# Shaping an antibody against a bacterial transcriptional regulator

A helical serine, hydrogen-bonded by two antibody loops in a neighbourhood rich in glutamates, marks this site on a transcriptional regulator from Alphaproteobacteria.

Target sequence: MVDSTELAEVAVEASKILKAIANPDRLQILCMLVQEEMNVTSLEHATGIPQPRLSQHLARLRKEGLVTNQRNAKEIRYSLSSSEAQEIIALLHRLYCAPE

Starting antibody Fv: VH: DVQLQESGPSLVKPSQTLSLTCSVTGDSVTSQEWSWIRKFPGNRLEYMGYVSYSGRTYYNPSLKSRISITRDTSKNQYYLDLNSVTTEDTATYYCANNRGYYWGQGTLVTVSA VL: DIVLTQSPATLSVTPGNSVSLSCRASQSVLRRLHWYQQKSHESPRLLIKFASQRESGIPSRFSGSGSGTDFTLSINSVETEDFGMYFCQQGLSRPKTFGGGTKLEIK

HC and LC denote the binder's heavy and light chains, each numbered sequentially. All structures and binding effects here are model predictions, and experiments might show something different.

The serine is target S83, initially held by HC E33, Y50 and N98. Elsewhere, HC R56 pairs with target E13, LC K49 with target E37, and LC R94 with target E84 and E87. Each trial modifies the incumbent, meaning the best design so far.

## Trial 1: HC S54K/R56Y

With HC S54K/R56Y, predicted binding is weaker, so the starting design stays. Both CDR-H2 positions face target E13. HC K54 replaces a hydrogen bond to it with a salt bridge, while HC Y56 still rests against it but loses the arginine's salt bridge. Moving the positive charge along the loop apparently fails to replace what arginine supplies.

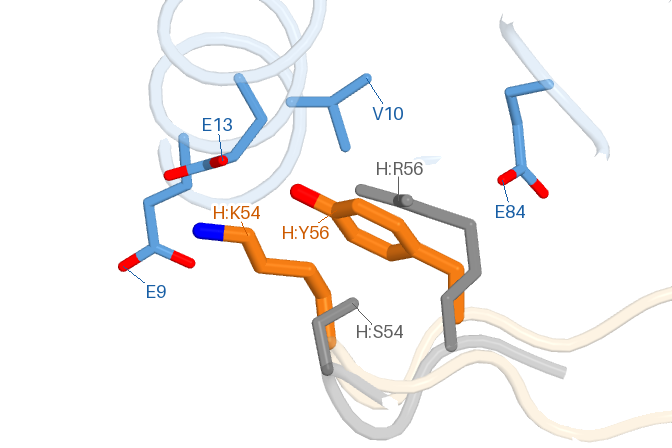
HC S54K/R56Y near target V10 and E13, with old side chains in gray, new ones in orange and target residues in blue. Each close-up shows one of several predicted models, with close polar atoms joined by dashes; a bond that most other predictions lack is treated as absent in the text.

## Trial 2: HC E33S/S54Y/R99Y

HC E33S/S54Y/R99Y is predicted to be severely damaging and is dropped. Beforehand, HC E33 in CDR-H1 hydrogen-bonds to the backbone and side chain of target S83, HC S54 bonds to target E13, and HC R99 in CDR-H3 grazes the strand around target S79. Afterwards, the antibody cannot be placed reliably. Shortening HC E33 is a plausible cause, but the three effects cannot be separated.

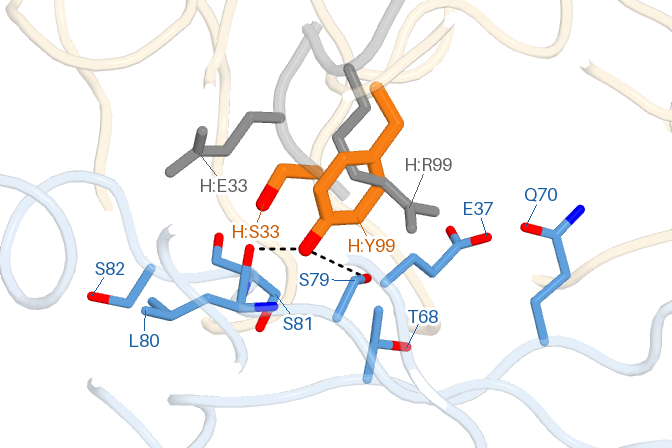
HC E33S/R99Y beside target T68, Q70 and S79 through S82.

## Trial 3: HC Y53R

HC Y53R is expected to help, and it joins the incumbent. The CDR-H2 tyrosine lies against target G65, whereas arginine only brushes target E64 and G65. HC E33 also gains contact with target S82. A positive charge may suit this acidic neighbourhood, although the arginine forms no salt bridge that would explain the gain.

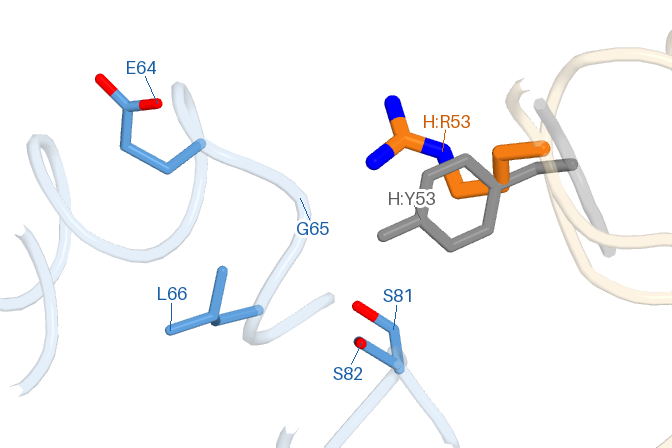
HC Y53R near target E64, G65 and S82.

## Trial 4: LC R31H/L92M/R94K

Predicted binding is much weaker with LC R31H/L92M/R94K, and the incumbent stands. In CDR-L1, histidine loses the salt bridge that LC R31 now makes with target E36. In CDR-L3, methionine gives up a backbone hydrogen bond to target Q86 and close contact with A90. Lysine still touches target E87, but lacks the backbone bond to it and the salt bridges to E84 and E87. The cost may reflect both loops loosening together.

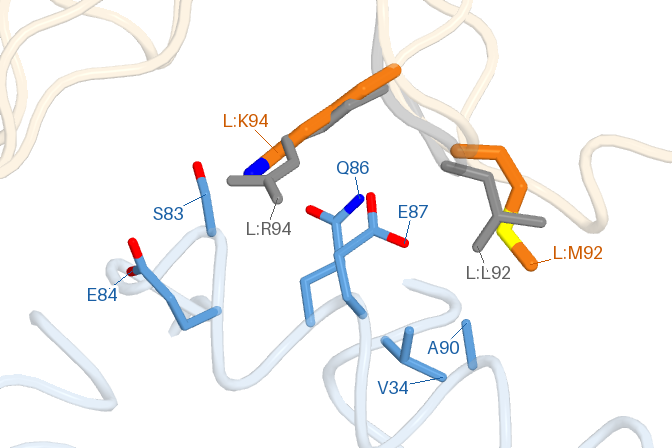
LC L92M/R94K facing target E84, Q86, E87 and A90.

## Trial 5: LC Q53R/S93L

LC Q53R/S93L is predicted to be advantageous, and both substitutions are carried forward. In CDR-L2, arginine trades a hydrogen bond to the target E37 backbone for a salt bridge with target E36. It also lies against target R77 despite their like charges. In CDR-L3, leucine settles against target E87, which serine hardly reaches. Charge pairing, added packing or both could account for the gain.

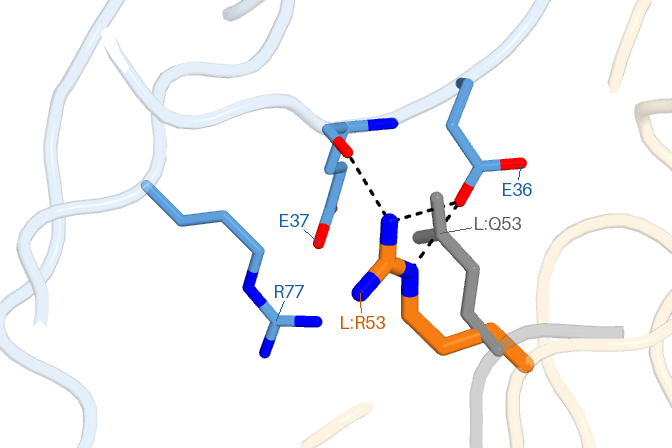
LC Q53R among target E36, E37 and R77.

## Trial 6: HC S52N/T57S and LC R94L

HC S52N/T57S with LC R94L makes predicted binding stronger, giving a new incumbent. HC N52 adds a hydrogen bond to target E84 where serine had no stable contact, and HC Y50 now leans on that glutamate. HC position 57 makes no lasting contact either way. LC L94 loses the salt bridges to target E84 and E87, yet keeps its packing and backbone hydrogen bond with E87. Those bridges therefore seem dispensable in this combination.

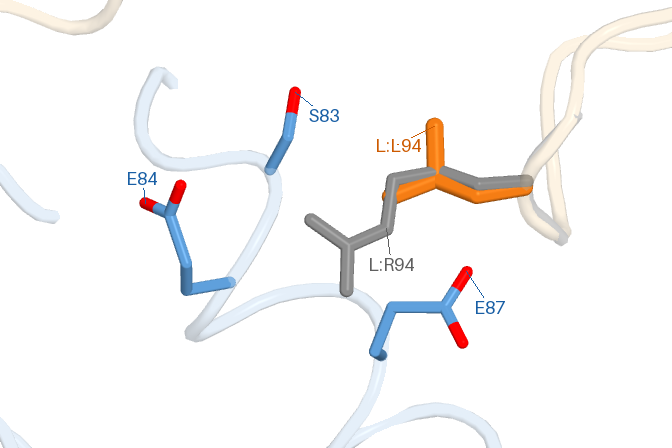
LC R94L beside target S83, E84 and E87.

## Trial 7: HC R99Q and LC L94F

HC R99Q with LC L94F is predicted to be tolerated, but brings no gain and is not kept. Glutamine loses the hydrogen bond that HC R99 now makes to target S79. Phenylalanine keeps the backbone bond to target E87 without leucine's packing. Meanwhile, HC N52 and Y58 gain packing against target E84, which may offset these losses.

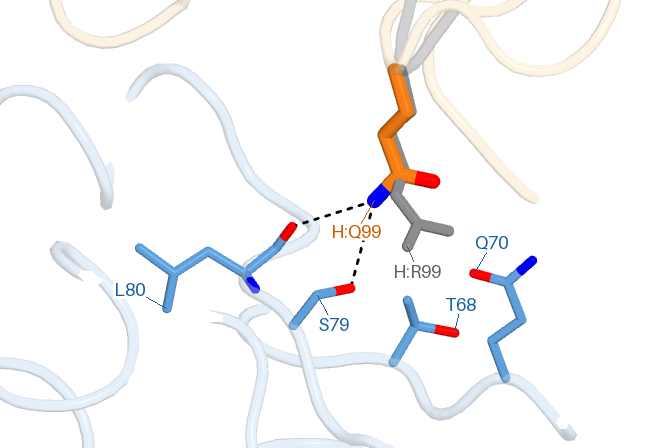
HC R99Q near target T68, S79 and L80.

## Trial 8: LC K49R/F50K

LC K49R/F50K is expected to hurt greatly and is discarded. At framework position 49, arginine preserves the salt bridge to target E37. In CDR-L2, lysine lies across target E36 and E37, as phenylalanine does. The contacts do not explain so large a loss, but adding positive charge near glutamates is evidently no guarantee of improvement.

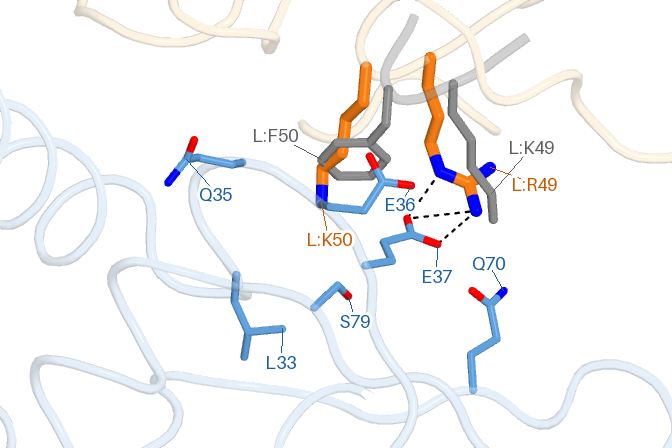
LC K49R/F50K opposite target Q35, E36 and E37.

## Trial 9: HC Y50N/R56S/R99Q

HC Y50N/R56S/R99Q leaves predicted binding far weaker, so the incumbent remains. Asparagine loses the CDR-H2 tyrosine's packing against target S83 and E84 and its hydrogen bond to E84. Serine reduces the salt bridge with target E13 to a hydrogen bond and no longer reaches V10. The bond to target S79 disappears, as does the LC K49 salt bridge. Since HC R99Q appears in a tolerated pair in trial 7, suspicion falls mainly on the other two substitutions.

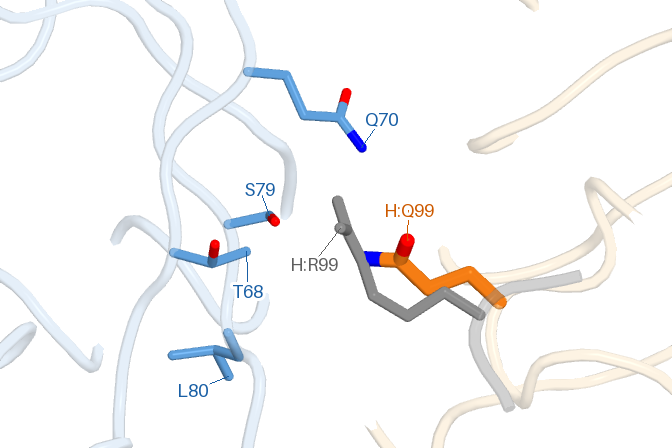
HC R99Q with target T68, Q70, S79 and L80.

## Trial 10: LC R32S

LC R32S is predicted to be damaging and is set aside. This CDR-L1 arginine hydrogen-bonds to target Q86 and the backbone of L33 and V34, while resting against V34 and Q86. Serine merely grazes target V34, and new contacts between neighbouring binder residues and target Q35 do not compensate. Arginine's reach and multiple donors probably let it tie two target helices to one loop.

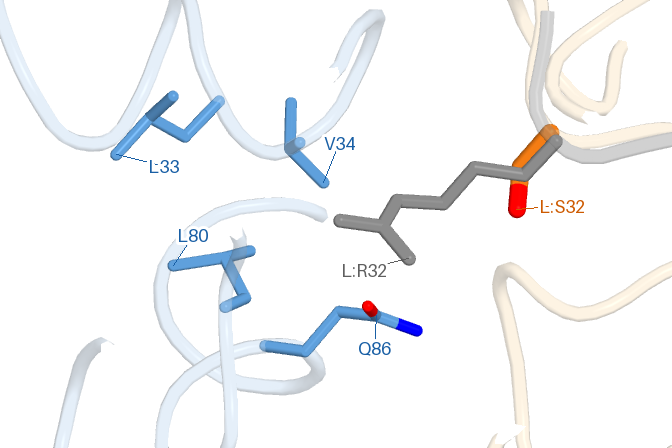
LC R32S near target L33, V34 and Q86.

## Trial 11: HC Y50G and LC L92Q

HC Y50G with LC L92Q is expected to hurt badly, and neither is kept. Glycine removes the ring that covers target S83 and E84, while glutamine puts a polar group where leucine meets target A90. No dependable binding arrangement emerges, so the new contacts are unknown and either substitution could be responsible.

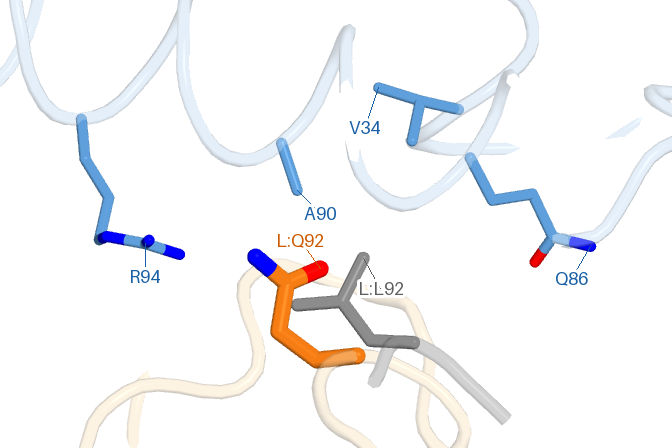
LC L92Q near target V34, Q86 and A90.

## Trial 12: HC R56K

Predicted binding is weaker with HC R56K, so arginine stays. It lies against target V10 and forms a salt bridge with E13, whereas lysine only skims target E6, V10 and E13. Because charge is unchanged, this single substitution suggests that the longer side chain and flat guanidinium group matter.

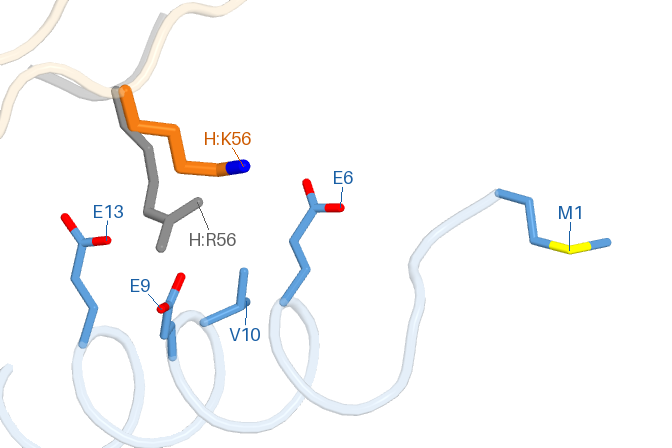
HC R56K beside target E6, V10 and E13.

## Trial 13: HC Y50R and LC G91S

HC Y50R with LC G91S leaves predicted binding about the same, and the incumbent holds. Arginine replaces tyrosine's packing and hydrogen bond with a hydrogen bond to target S83 and a salt bridge to E84. In CDR-L3, serine retains glycine's backbone bond to target Q86. HC position 50 seems to accept different chemistries, provided the side chain engages both of its target partners.

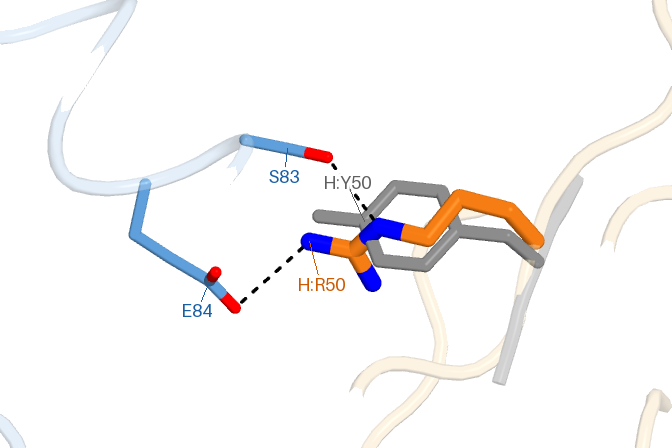
HC Y50R facing target S83 and E84.

## Trial 14: HC N98D and LC F50I/L93H

HC N98D with LC F50I/L93H is predicted to be damaging and is not adopted. In CDR-H3, aspartate keeps the hydrogen bond to target S83. Isoleucine still contacts target E36 and E37, and histidine gains packing and a hydrogen bond with target E87. These contacts leave the loss unexplained, although extra negative charge near an acidic surface or removal of the LC F50 ring could contribute.

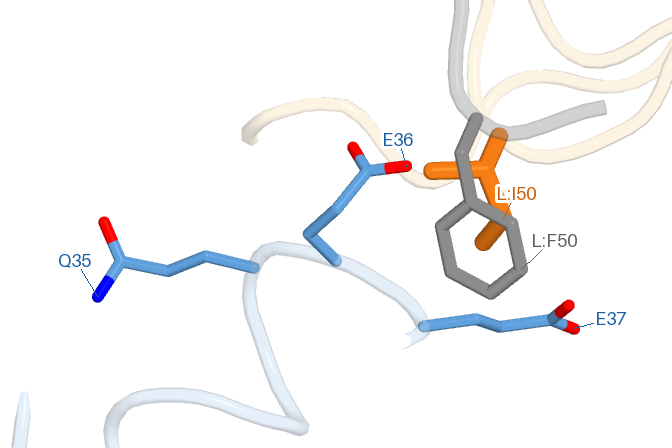
LC F50I against target Q35, E36 and E37.

## Trial 15: HC N52S and LC R53Q/L93D

With HC N52S and LC R53Q/L93D, predicted binding is much weaker, and the incumbent is unchanged. The two reversions remove the hydrogen bond to target E84 and a salt bridge to target E36, with glutamine returning to the target E37 backbone. LC R31 also loses its bridge to target E36. LC D93 places a negative charge beside target E87, so repulsion probably compounds the lost bonds.

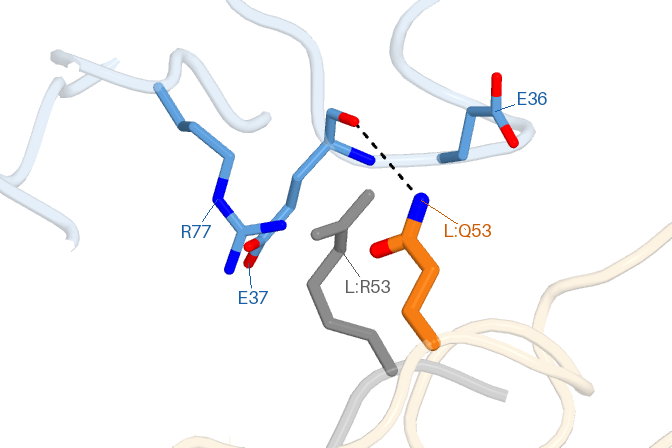
LC R53Q near target E36, E37 and R77.

## Trial 16: LC R31T/F50W

LC R31T/F50W is expected to hurt and is not carried forward. Threonine exchanges the salt bridge with target E36 for a hydrogen bond to the target Q35 backbone. Tryptophan still covers target E36 and E37, but LC K49 loses its packing against target E37, and LC R53 against target R77. The larger ring may disturb its neighbours, though the missing charge could matter as much.

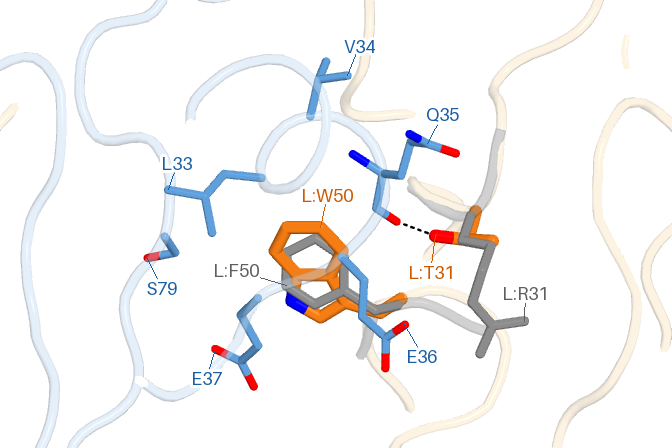
LC R31T/F50W beside target Q35, E36 and E37.

## The resulting design and what the target wants

The best design is the incumbent from trial 6, carrying HC S52N/Y53R/T57S and LC Q53R/S93L/R94L. Its predicted binding is much stronger than the starting design's, and its interface is modelled with confidence.

Final sequences: VH: DVQLQESGPSLVKPSQTLSLTCSVTGDSVTSQEWSWIRKFPGNRLEYMGYVNRSGRSYYNPSLKSRISITRDTSKNQYYLDLNSVTTEDTATYYCANNRGYYWGQGTLVTVSA VL: DIVLTQSPATLSVTPGNSVSLSCRASQSVLRRLHWYQQKSHESPRLLIKFASRRESGIPSRFSGSGSGTDFTLSINSVETEDFGMYFCQQGLLLPKTFGGGTKLEIK

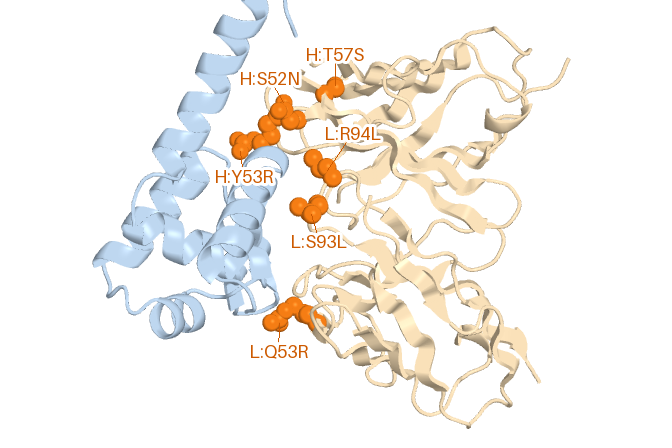
The whole final complex, with the target in pale blue, the binder in pale orange and side chains that differ from the start as orange spheres.

The predictions favor well-placed arginines, most clearly at HC 56, against target V10 and E13, and at LC 32, spanning target L33, V34 and Q86. Arginine is also preferred to tyrosine at HC 53, despite making little direct contact.

Around target S83 and E84, they favor hydrogen-bonding side chains at HC 33, 52 and 98, with tyrosine or arginine at HC 50. Target E36 and E37 are best met by LC F50 surrounded by the positive LC R31, K49 and R53. Along target Q86, E87 and A90, the backbone of LC 91, 92 and 94 supplies hydrogen bonds, while leucines at 92 and 94 supply packing. These preferences rest on combined substitutions and are less certain.

The predictions argue against shrinking HC 33, HC 50 or LC 32, replacing LC F50, and adding acidic residues near the target's glutamates. They also caution against treating lysine as a stand-in for arginine, since positive charge on this surface seems to depend on the shape and reach of the side chain carrying it.